# Side-chain recognition of an OmpR/PhoB-type domain

The target is an OmpR/PhoB-type domain-containing protein from unclassified Chloroflexota.

Target sequence: MSGAAPPGPPSVNESDMIRAGDLLIDRERYLVTVHGRPVRLTFMEFNALWYIVEQSGRVVTYDALAQALWGKPVPHARRRLAVIISRIRSKLGEAADIIDTVTRVGYRLAPLLAD

Starting minibinder: PPFDYELSIEQFDEAFEIFEEEARAQTGTSATETEEDEETEELIDALLIAPMNAYLDEYEKQQQ

Predicted starting complex, target first:
Amino acid sequence: MSGAAPPGPPSVNESDMIRAGDLLIDRERYLVTVHGRPVRLTFMEFNALWYIVEQSGRVVTYDALAQALWGKPVPHARRRLAVIISRIRSKLGEAADIIDTVTRVGYRLAPLLAD
Amino acid sequence: PPFDYELSIEQFDEAFEIFEEEARAQTGTSATETEEDEETEELIDALLIAPMNAYLDEYEKQQQ
């Protein structure tokens, strides 16, 4: 609701940063680092990664993730997402395994990388 | 803003539809089958992802 000018946004305290193993995601700055090194993701890639990590290991179905990215149903959601996830994994490099594929269901934050 | 100028979601979708159709055609199974089995789906995925990555990589390099 409130469209007031932000006099110093006091409401930004909600988990704007998540750490998963060596991965740090800062939503306020749209910054991703792996072992402290910046990783450049596109807007779609960042939002996909954030949505998955934010679910804290719960499985994000293909349809739920597609809804988050497109804001509507899309045909071939699984395949569209496969392209995007592949690119995230490639850009994460050694942290690629943070995203776990649950075959025919969706994606989740990998539990073993949360230490 | 750090996200200004990469490929739009509409441009992603346009490329996806072209490359998905081409990948499907390469398997040959679409021309004779009405439904795809799991192995065919995986093959189409693999054939789709490579040209999509090549296209998107080139686009992102031009945006440096």
């Amino acid at each position: 609701m409130s469209g007031a000018a932000p006099p110093g946004p006091p409401s930004v305290n909600e988990s704007d940063m998540i750490r998963a193993g060596d991965l740090l995601i800062d939503r306020e700055r749209y910054l991703v680092t792996v072992h402290g090194r910046p990783v450049r993701l596109t807007f779609m890639e960042f939002n996909a990664l954030w949505y998955i990590v934010e679910q804290s290991g719960r499985v994000v179905t293909y349809d739920a993730l597609a809804q988050a990215l497109w804001g509507k149903p899309v045909p071939h959601a699984r395949r569209r997402l496969a392209v995007i996830i592949s690119r995230i994994r490639s850009k994460l490099g050694e942290a690629a395994d943070i995203i776990d594929t649950v075959t025919r269901v969706g994606y989740r934050l990998a539990p073993l990388l949360a230490d | 803003p750090p996200f200004d100028y990469e490929l739009s979601i509409e441009q992603f979708d346009e490329a996806f539809e072209i490359f998905e159709e081409e990948a499907r055609a390469q398997t040959g199974t679409s021309a004779t089958e009405t439904e795809e089995d799991e192995e065919t789906e995986e093959l189409i995925d693999a054939l789709l992802i490579a040209p999509m990555n090549a296209y998107l990589d080139e686009y992102e390099k031009q945006q440096q």

Nothing here has been assayed; all structures and effects on binding are a model's predictions.

## Round 1: Pro2Val/Asp45His

The Pro2Val/Asp45His variant shows essentially unchanged predicted binding. Binder Pro2 only grazes the target, and valine finds no lasting contact. His45 gives up aspartate's salt bridges to target Arg78 and Arg79, which may therefore be dispensable or offset by new hydrogen bonds elsewhere. The starting design remains the template, the best design so far.

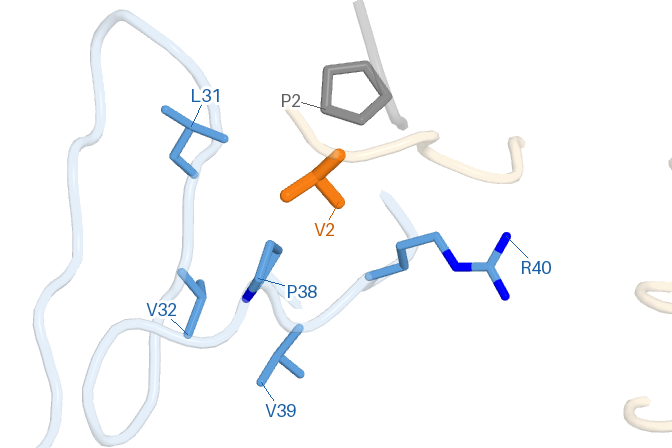
Pro2Val near target Leu31 and Arg40, with the old binder overlaid on the new pose (old side chain gray, new orange, target blue). The close-ups each come from a single predicted structure, whose polar contacts are dashed; some don't hold up in repeat predictions, and the text doesn't count them.

## Round 2: Phe3Gln/Asp13Trp/Ile44Thr

Phe3Gln/Asp13Trp/Ile44Thr is predicted to leave the binder holding the target less tightly. Gln3 loses phenylalanine's packing on target Tyr30, Thr42 and Phe43. Trp13 trades a hydrogen bond to target Trp70 and a salt bridge to Arg80 for packing on Trp70, Lys72 and Val74, while Thr44 still meets target Arg79. Either loss could explain the decline, and the template stands.

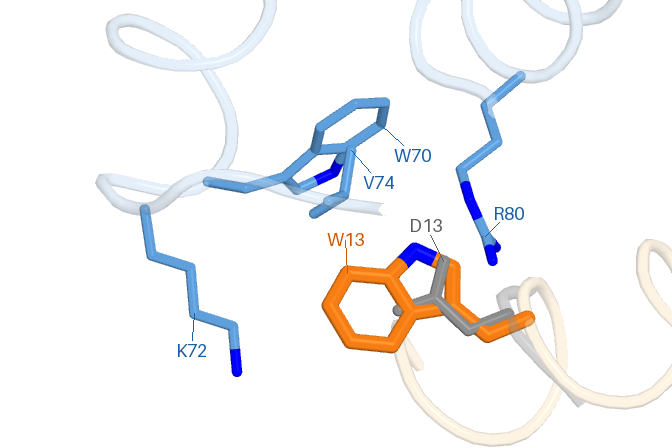
Asp13Trp among target Trp70, Lys72, Val74 and Arg80.

## Round 3: Ile9Met/Asp45Asn/Asp57Glu

The modelled grip of Ile9Met/Asp45Asn/Asp57Glu neither tightens nor loosens appreciably. Met9 keeps isoleucine's packing on target Met44 and Trp70 and adds Leu69. Asn45 and Glu57 forfeit salt bridges to target Arg78, Arg79 and Arg87, perhaps cheaply because water competes for exposed charges. The template is retained.

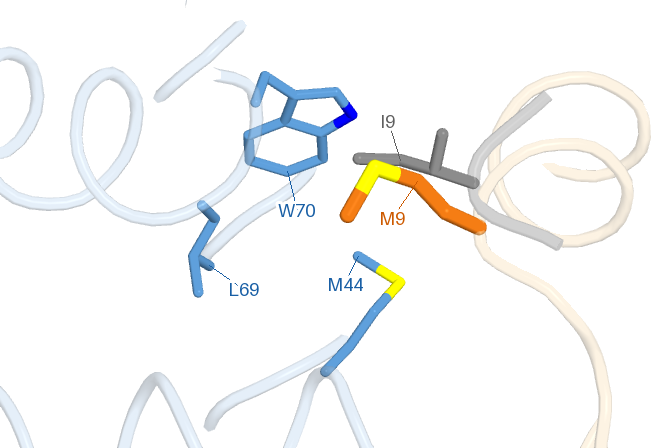
Ile9Met beside target Met44, Leu69 and Trp70.

## Round 4: Met52Lys/Asn53Tyr

The binder with Met52Lys/Asn53Tyr is predicted to underperform the template by a wide margin and is dropped. No reliable complex emerges. In the template's second helix, Met52 rests on target Val83 and Asn53 hydrogen-bonds to target Arg87. A charge against valine may be costly, or the tyrosine may not fit.

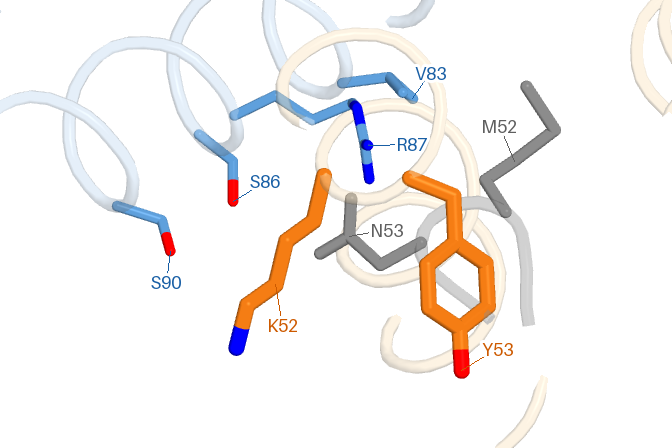
Met52Lys/Asn53Tyr overlaid on the template's pose, near target Val83 and Arg87.

## Round 5: Glu41Asp/Asn53Glu

With Glu41Asp/Asn53Glu, the computed interaction is largely undisturbed. The binder's acid at position 41 switches from target Arg104 to Arg79, and position 53 moves its hydrogen bonding from target Arg87 to Ser86. These polar partners appear interchangeable, and the template stays.

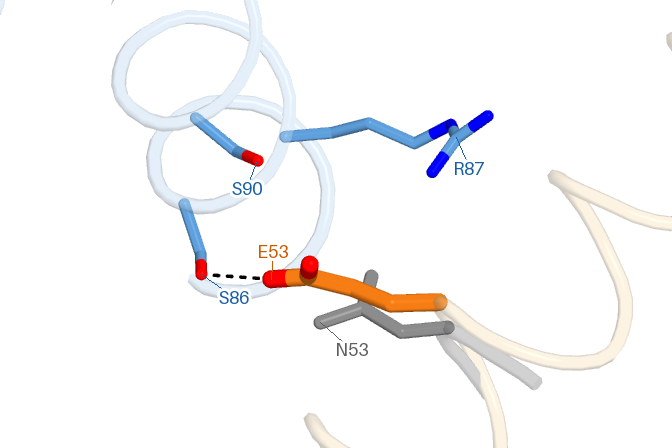
Asn53Glu near target Ser86, Arg87 and Ser90.

## Round 6: Asp4Val/Tyr5Leu

The Asp4Val/Tyr5Leu variant shows better predicted binding and becomes the template. Neither original residue, in the binder's N-terminal loop, holds a stable contact. Val4 now packs on target Tyr30, Thr42 and Phe43, while Leu5 lies against Arg40, Leu41 and Thr42 and forms a backbone-to-backbone hydrogen bond with Leu41. Binder Phe3 shifts to target Leu31. Together the substitutions seem to anchor the loop through nonpolar packing and main-chain pairing.

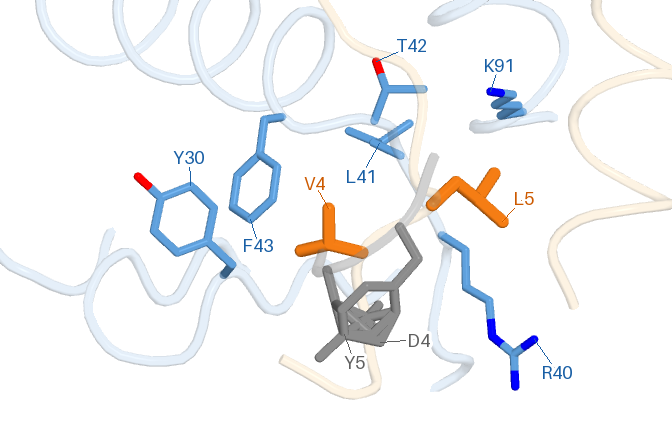
Asp4Val/Tyr5Leu against target Tyr30 and Arg40 to Phe43, with the old binder overlaid on the new pose.

## Round 7: Phe3Gln/Val4Ala/Glu20Leu

Phe3Gln/Val4Ala/Glu20Leu is expected to leave binding about as tight as before. Gln3 exchanges packing on target Leu31 for a backbone hydrogen bond to Arg40, and the smaller Ala4 touches only target Phe43. Leu20 keeps contact with target His76 but loses the Arg79 salt bridge. The untouched Leu5 may suffice to hold the loop. The template is unchanged.

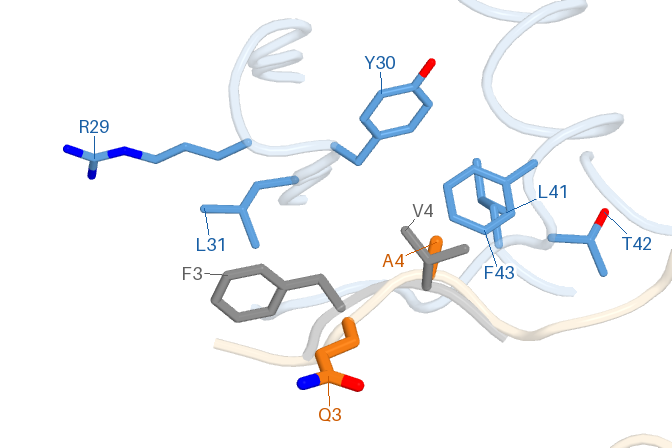
Phe3Gln/Val4Ala near target Tyr30, Leu31 and Phe43.

## Round 8: Phe12Glu/Asp13Trp/Glu60Ile

The predicted grip of Phe12Glu/Asp13Trp/Glu60Ile loosens sharply, and the variant is discarded. It has no dependable docking arrangement. Template Phe12 nestles among target Met44, Trp70, Arg80, Val83 and Ile84, a largely nonpolar site that should suit a carboxylate poorly. However, Asp13's salt bridge to target Arg80 and Glu60's to Arg87 and Lys91 are removed too, so the cause is not isolated.

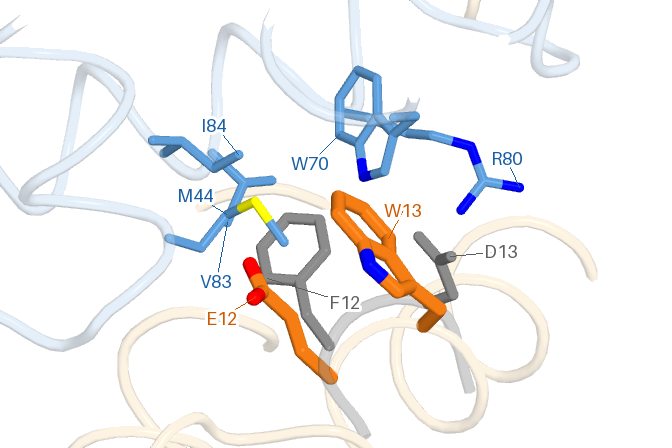
Phe12Glu/Asp13Trp with target Met44, Trp70, Arg80, Val83 and Ile84.

## Round 9: Asp13Thr/Glu36Arg/Leu56Val

The binder with Asp13Thr/Glu36Arg/Leu56Val falls far short of the template in predicted binding and is set aside. Its placement is uncertain. Threonine cannot reproduce Asp13's salt bridge to target Arg80, Arg36 puts a positive charge where glutamate pairs with target Arg79, and valine shortens the leucine lying on target Arg87. Every variant lacking Asp13 has fared worse, though always with other substitutions present.

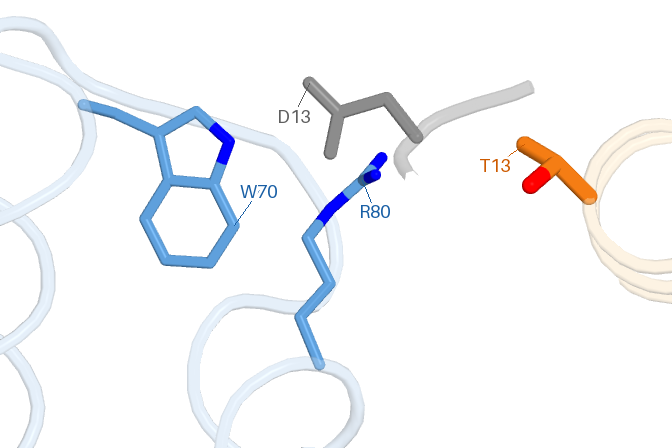
Asp13Thr overlaid on the template's pose, beside target Trp70 and Arg80.

## Round 10: Phe3Gly/Ile9Val

Phe3Gly/Ile9Val leaves the modelled interaction much as it was. Gly3 loses the packing on target Leu31, and Val9 keeps target Met44 but not Trp70. Neither position seems to need its full bulk, and the template is kept.

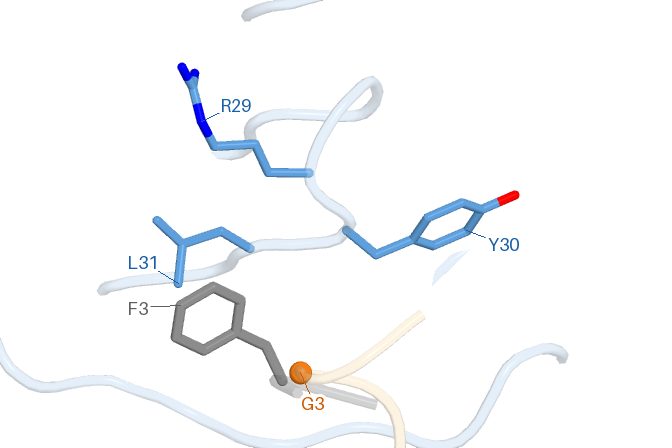
Phe3Gly near target Arg29, Tyr30 and Leu31.

## Round 11: Ile9Val/Glu20Leu/Asn53Lys

The Ile9Val/Glu20Leu/Asn53Lys variant shows stronger predicted binding and becomes the template. Val9 here reaches both target Met44 and Trp70, and Leu20 stays on target His76 without the Arg79 salt bridge. Whereas Asn53 hydrogen-bonds to target Ser86 and Arg87, Lys53 lays its long chain along Arg87 and hydrogen-bonds to Ser90. The first two substitutions appeared in neutral rounds, which hints at lysine, but it is never tested alone.

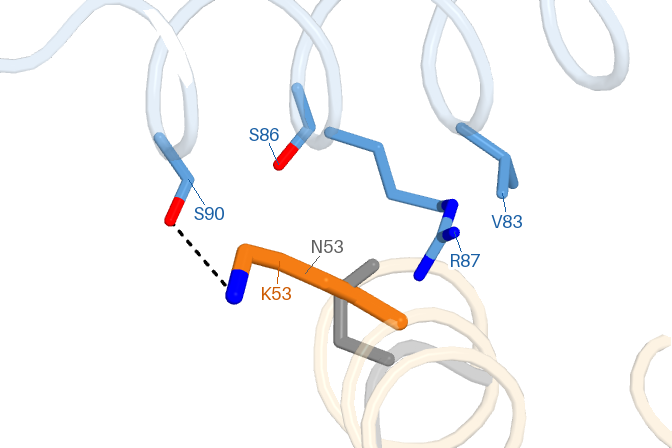
Asn53Lys beside target Ser86, Arg87 and Ser90.

## Round 12: Phe3Tyr/Leu5Tyr

Phe3Tyr/Leu5Tyr should, by prediction, leave the binder about as tightly bound, so the template stays. Tyr3 still packs on target Leu31. Tyr5 preserves leucine's packing and backbone bond to target Leu41, adding a hydrogen bond to Lys91. Since this restores the original tyrosine, the gain in round 6 may owe more to replacing Asp4.

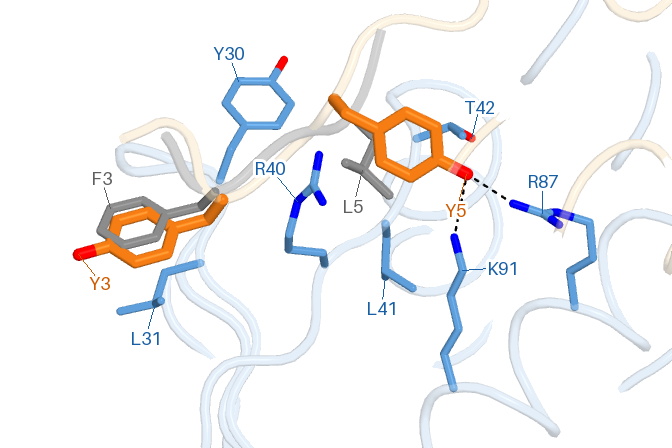
Phe3Tyr/Leu5Tyr with target Leu31, Arg40, Leu41, Thr42 and Lys91.

## Round 13: Phe16Tyr/Met52Ser

The computed grip of Phe16Tyr/Met52Ser loosens greatly, and the template stands. The variant cannot be placed with confidence. Tyrosine adds a hydroxyl to a ring that packs on target His76, Arg79 and Arg80, while serine removes most of the nonpolar chain covering target Val83. This round alone cannot separate the two.

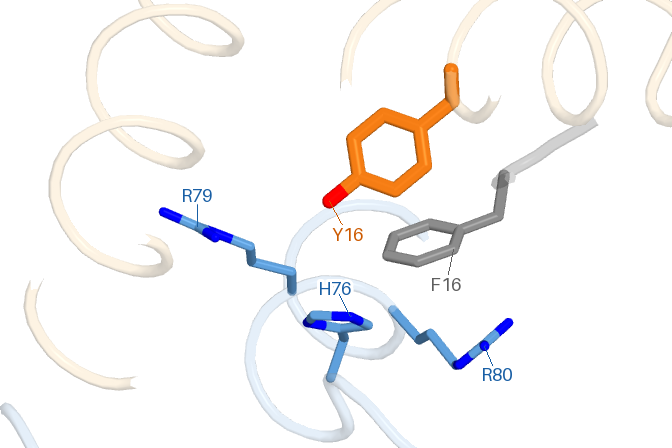
Phe16Tyr overlaid on the template's pose, near target His76, Arg79 and Arg80.

## Round 14: Phe16Tyr/Glu60Gln/Gln64Leu

The binder with Phe16Tyr/Glu60Gln/Gln64Leu roughly matches the template in predicted binding and does not replace it. Tyr16 keeps its packing and adds hydrogen bonds to target His76 and Arg79. Gln60 turns salt bridges with target Arg87 and Lys91 into hydrogen bonds, and Leu64 settles on target Arg40, which glutamine only brushes. The tolerance of Tyr16 implicates Met52Ser in round 13.

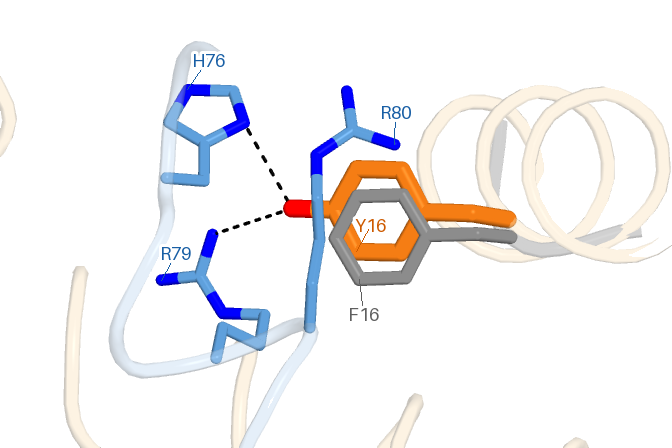
Phe16Tyr with target His76, Arg79 and Arg80.

## Round 15: Phe3Asn/Leu7Gln/Ile49Leu

With Phe3Asn/Leu7Gln/Ile49Leu, the predicted interaction is severely undermined, and the variant is dropped. Asn3 still touches target Leu31 and gains a hydrogen bond to the Arg29 backbone. Gln7 remains on target Thr42, though binder Val4 loses that contact. Leu49, branched differently from isoleucine, keeps target Val83 but loses Ala82. These modest shifts do not explain so large a decline.

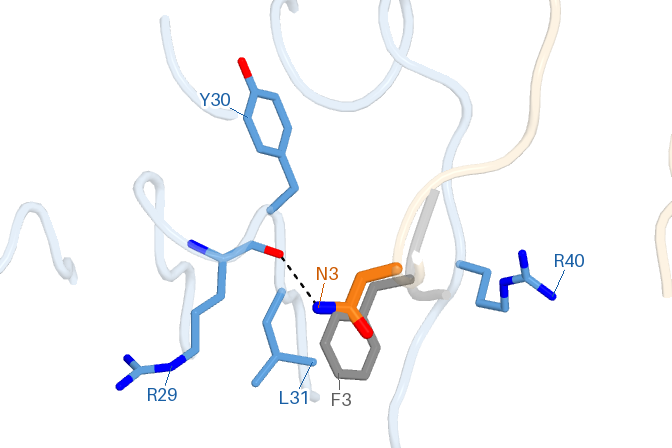
Phe3Asn near target Arg29, Tyr30, Leu31 and Arg40.

## Round 16: Phe3Asn/Glu33Ala

The Phe3Asn/Glu33Ala variant shows little change in predicted binding, and the template holds. Asn3 trades packing on target Leu31 for the Arg29 backbone hydrogen bond, while binder loop position 33 engages the target with neither side chain. Suspicion for round 15 therefore moves to Leu7Gln, Ile49Leu or both.

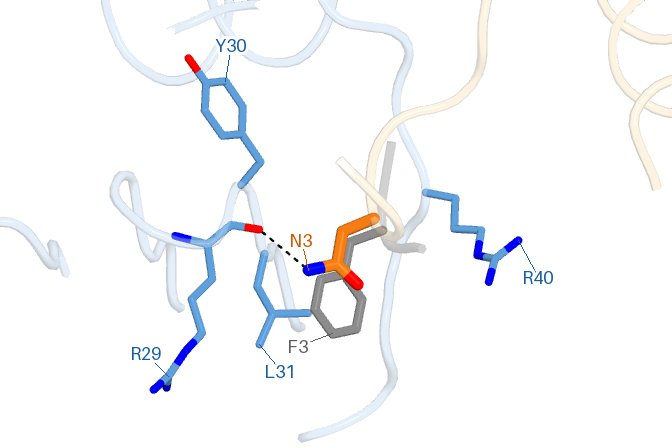
Phe3Asn beside target Arg29 and Leu31.

## Round 17: Phe3Asn/Thr32Glu/Lys61Arg

Phe3Asn/Thr32Glu/Lys61Arg is modelled as binding about as tightly as the template, which is retained. Asn3 makes the same trade of target Leu31 for Arg29. Binder positions 32 and 61 form no persistent contact before or after, which probably explains their tolerance.

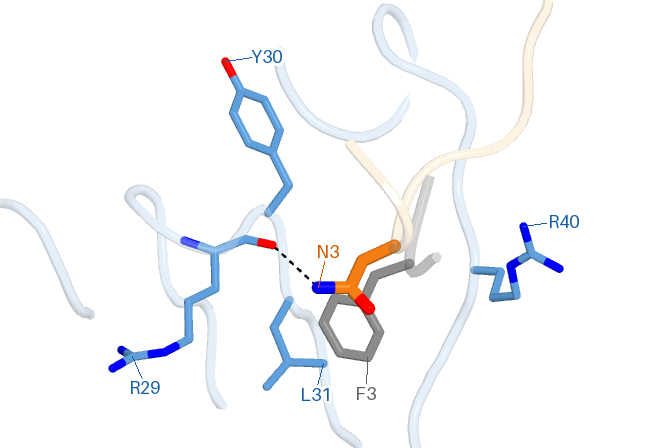
Phe3Asn with target Arg29 to Leu31 and Arg40.

## Round 18: Val9Met/Phe16Trp/Met52Phe

The predicted grip of Val9Met/Phe16Trp/Met52Phe loosens drastically, and the template stays. All three positions keep their target partners, although binder Asp13 stops packing on target Trp70 and binder Glu41 on target Arg78. The contacts explain little. Met9 was tolerated in round 3, so the larger, rigid side chains at 16 and 52 may fit poorly.

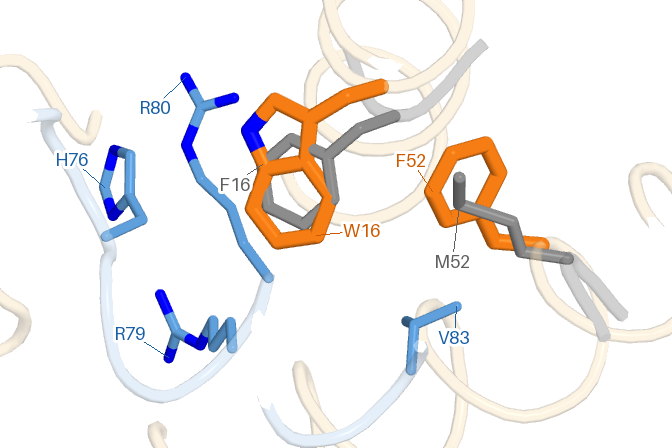
Phe16Trp/Met52Phe against target His76, Arg79, Arg80 and Val83.

## Round 19: Phe3Tyr/Val9Lys

The binder with Phe3Tyr/Val9Lys is predicted to about equal the template, which is kept. Tyr3 stays on target Leu31. Lys9 preserves packing on target Met44 and Trp70, presumably through its methylene chain, and hydrogen-bonds to the Leu69 backbone.

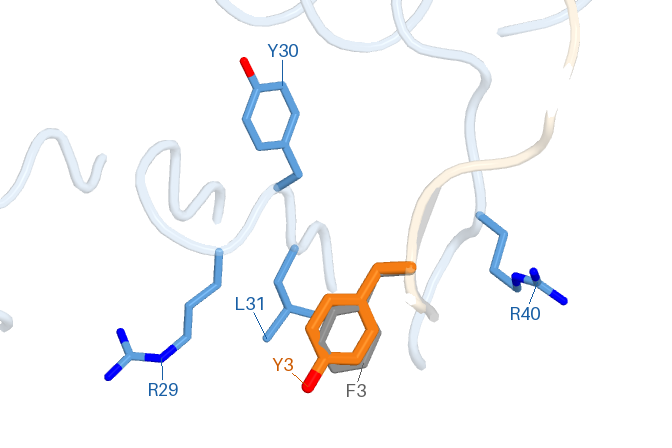
Phe3Tyr near target Arg29, Tyr30, Leu31 and Arg40.

## The resulting design and the target's preferences

The best design comes from round 11 and carries Asp4Val/Tyr5Leu/Ile9Val/Glu20Leu/Asn53Lys. Its interface is modelled with confidence, and its predicted binding far exceeds that of the starting design.

Final sequence: PPFVLELSVEQFDEAFEIFLEEARAQTGTSATETEEDEETEELIDALLIAPMKAYLDEYEKQQQ

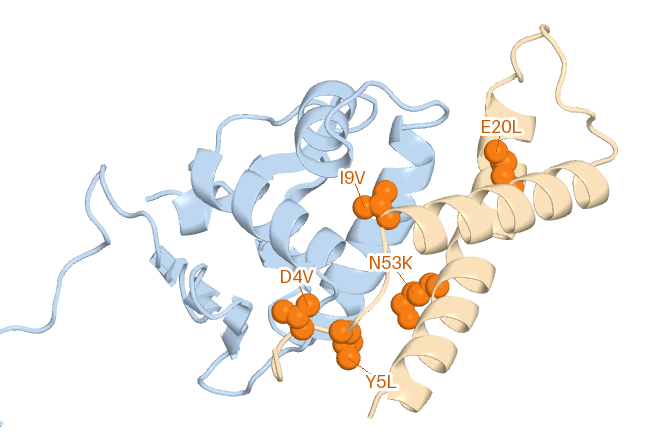
The final complex, with the target pale blue, the binder pale orange and the substituted side chains as orange spheres.

The predictions favor an N-terminal loop anchored along target Arg40 to Phe43, with a small nonpolar residue at binder position 4 and leucine or tyrosine at 5, whose backbone pairs with target Leu41. On the first helix, they favor Phe12 in the site around target Trp70 and Val83, Asp13 paired with target Arg80, and phenylalanine or tyrosine at 16. On the second, they favor Ile49 and Met52 over target Val83, with Lys53 reaching along target Arg87 to Ser90. Binder positions 3 and 9 accept varied side chains, and the salt bridges from 20, 45, 57 and 60 appear expendable.

The changes to avoid, all inferred from combined substitutions, are a charge at binder position 12, loss of Asp13, tryptophan at 16, any of the tested replacements of Met52, and Leu7Gln together with Ile49Leu. Despite its many arginines, this target appears in the predictions to reward well-fitted packing more than most individual charge pairs.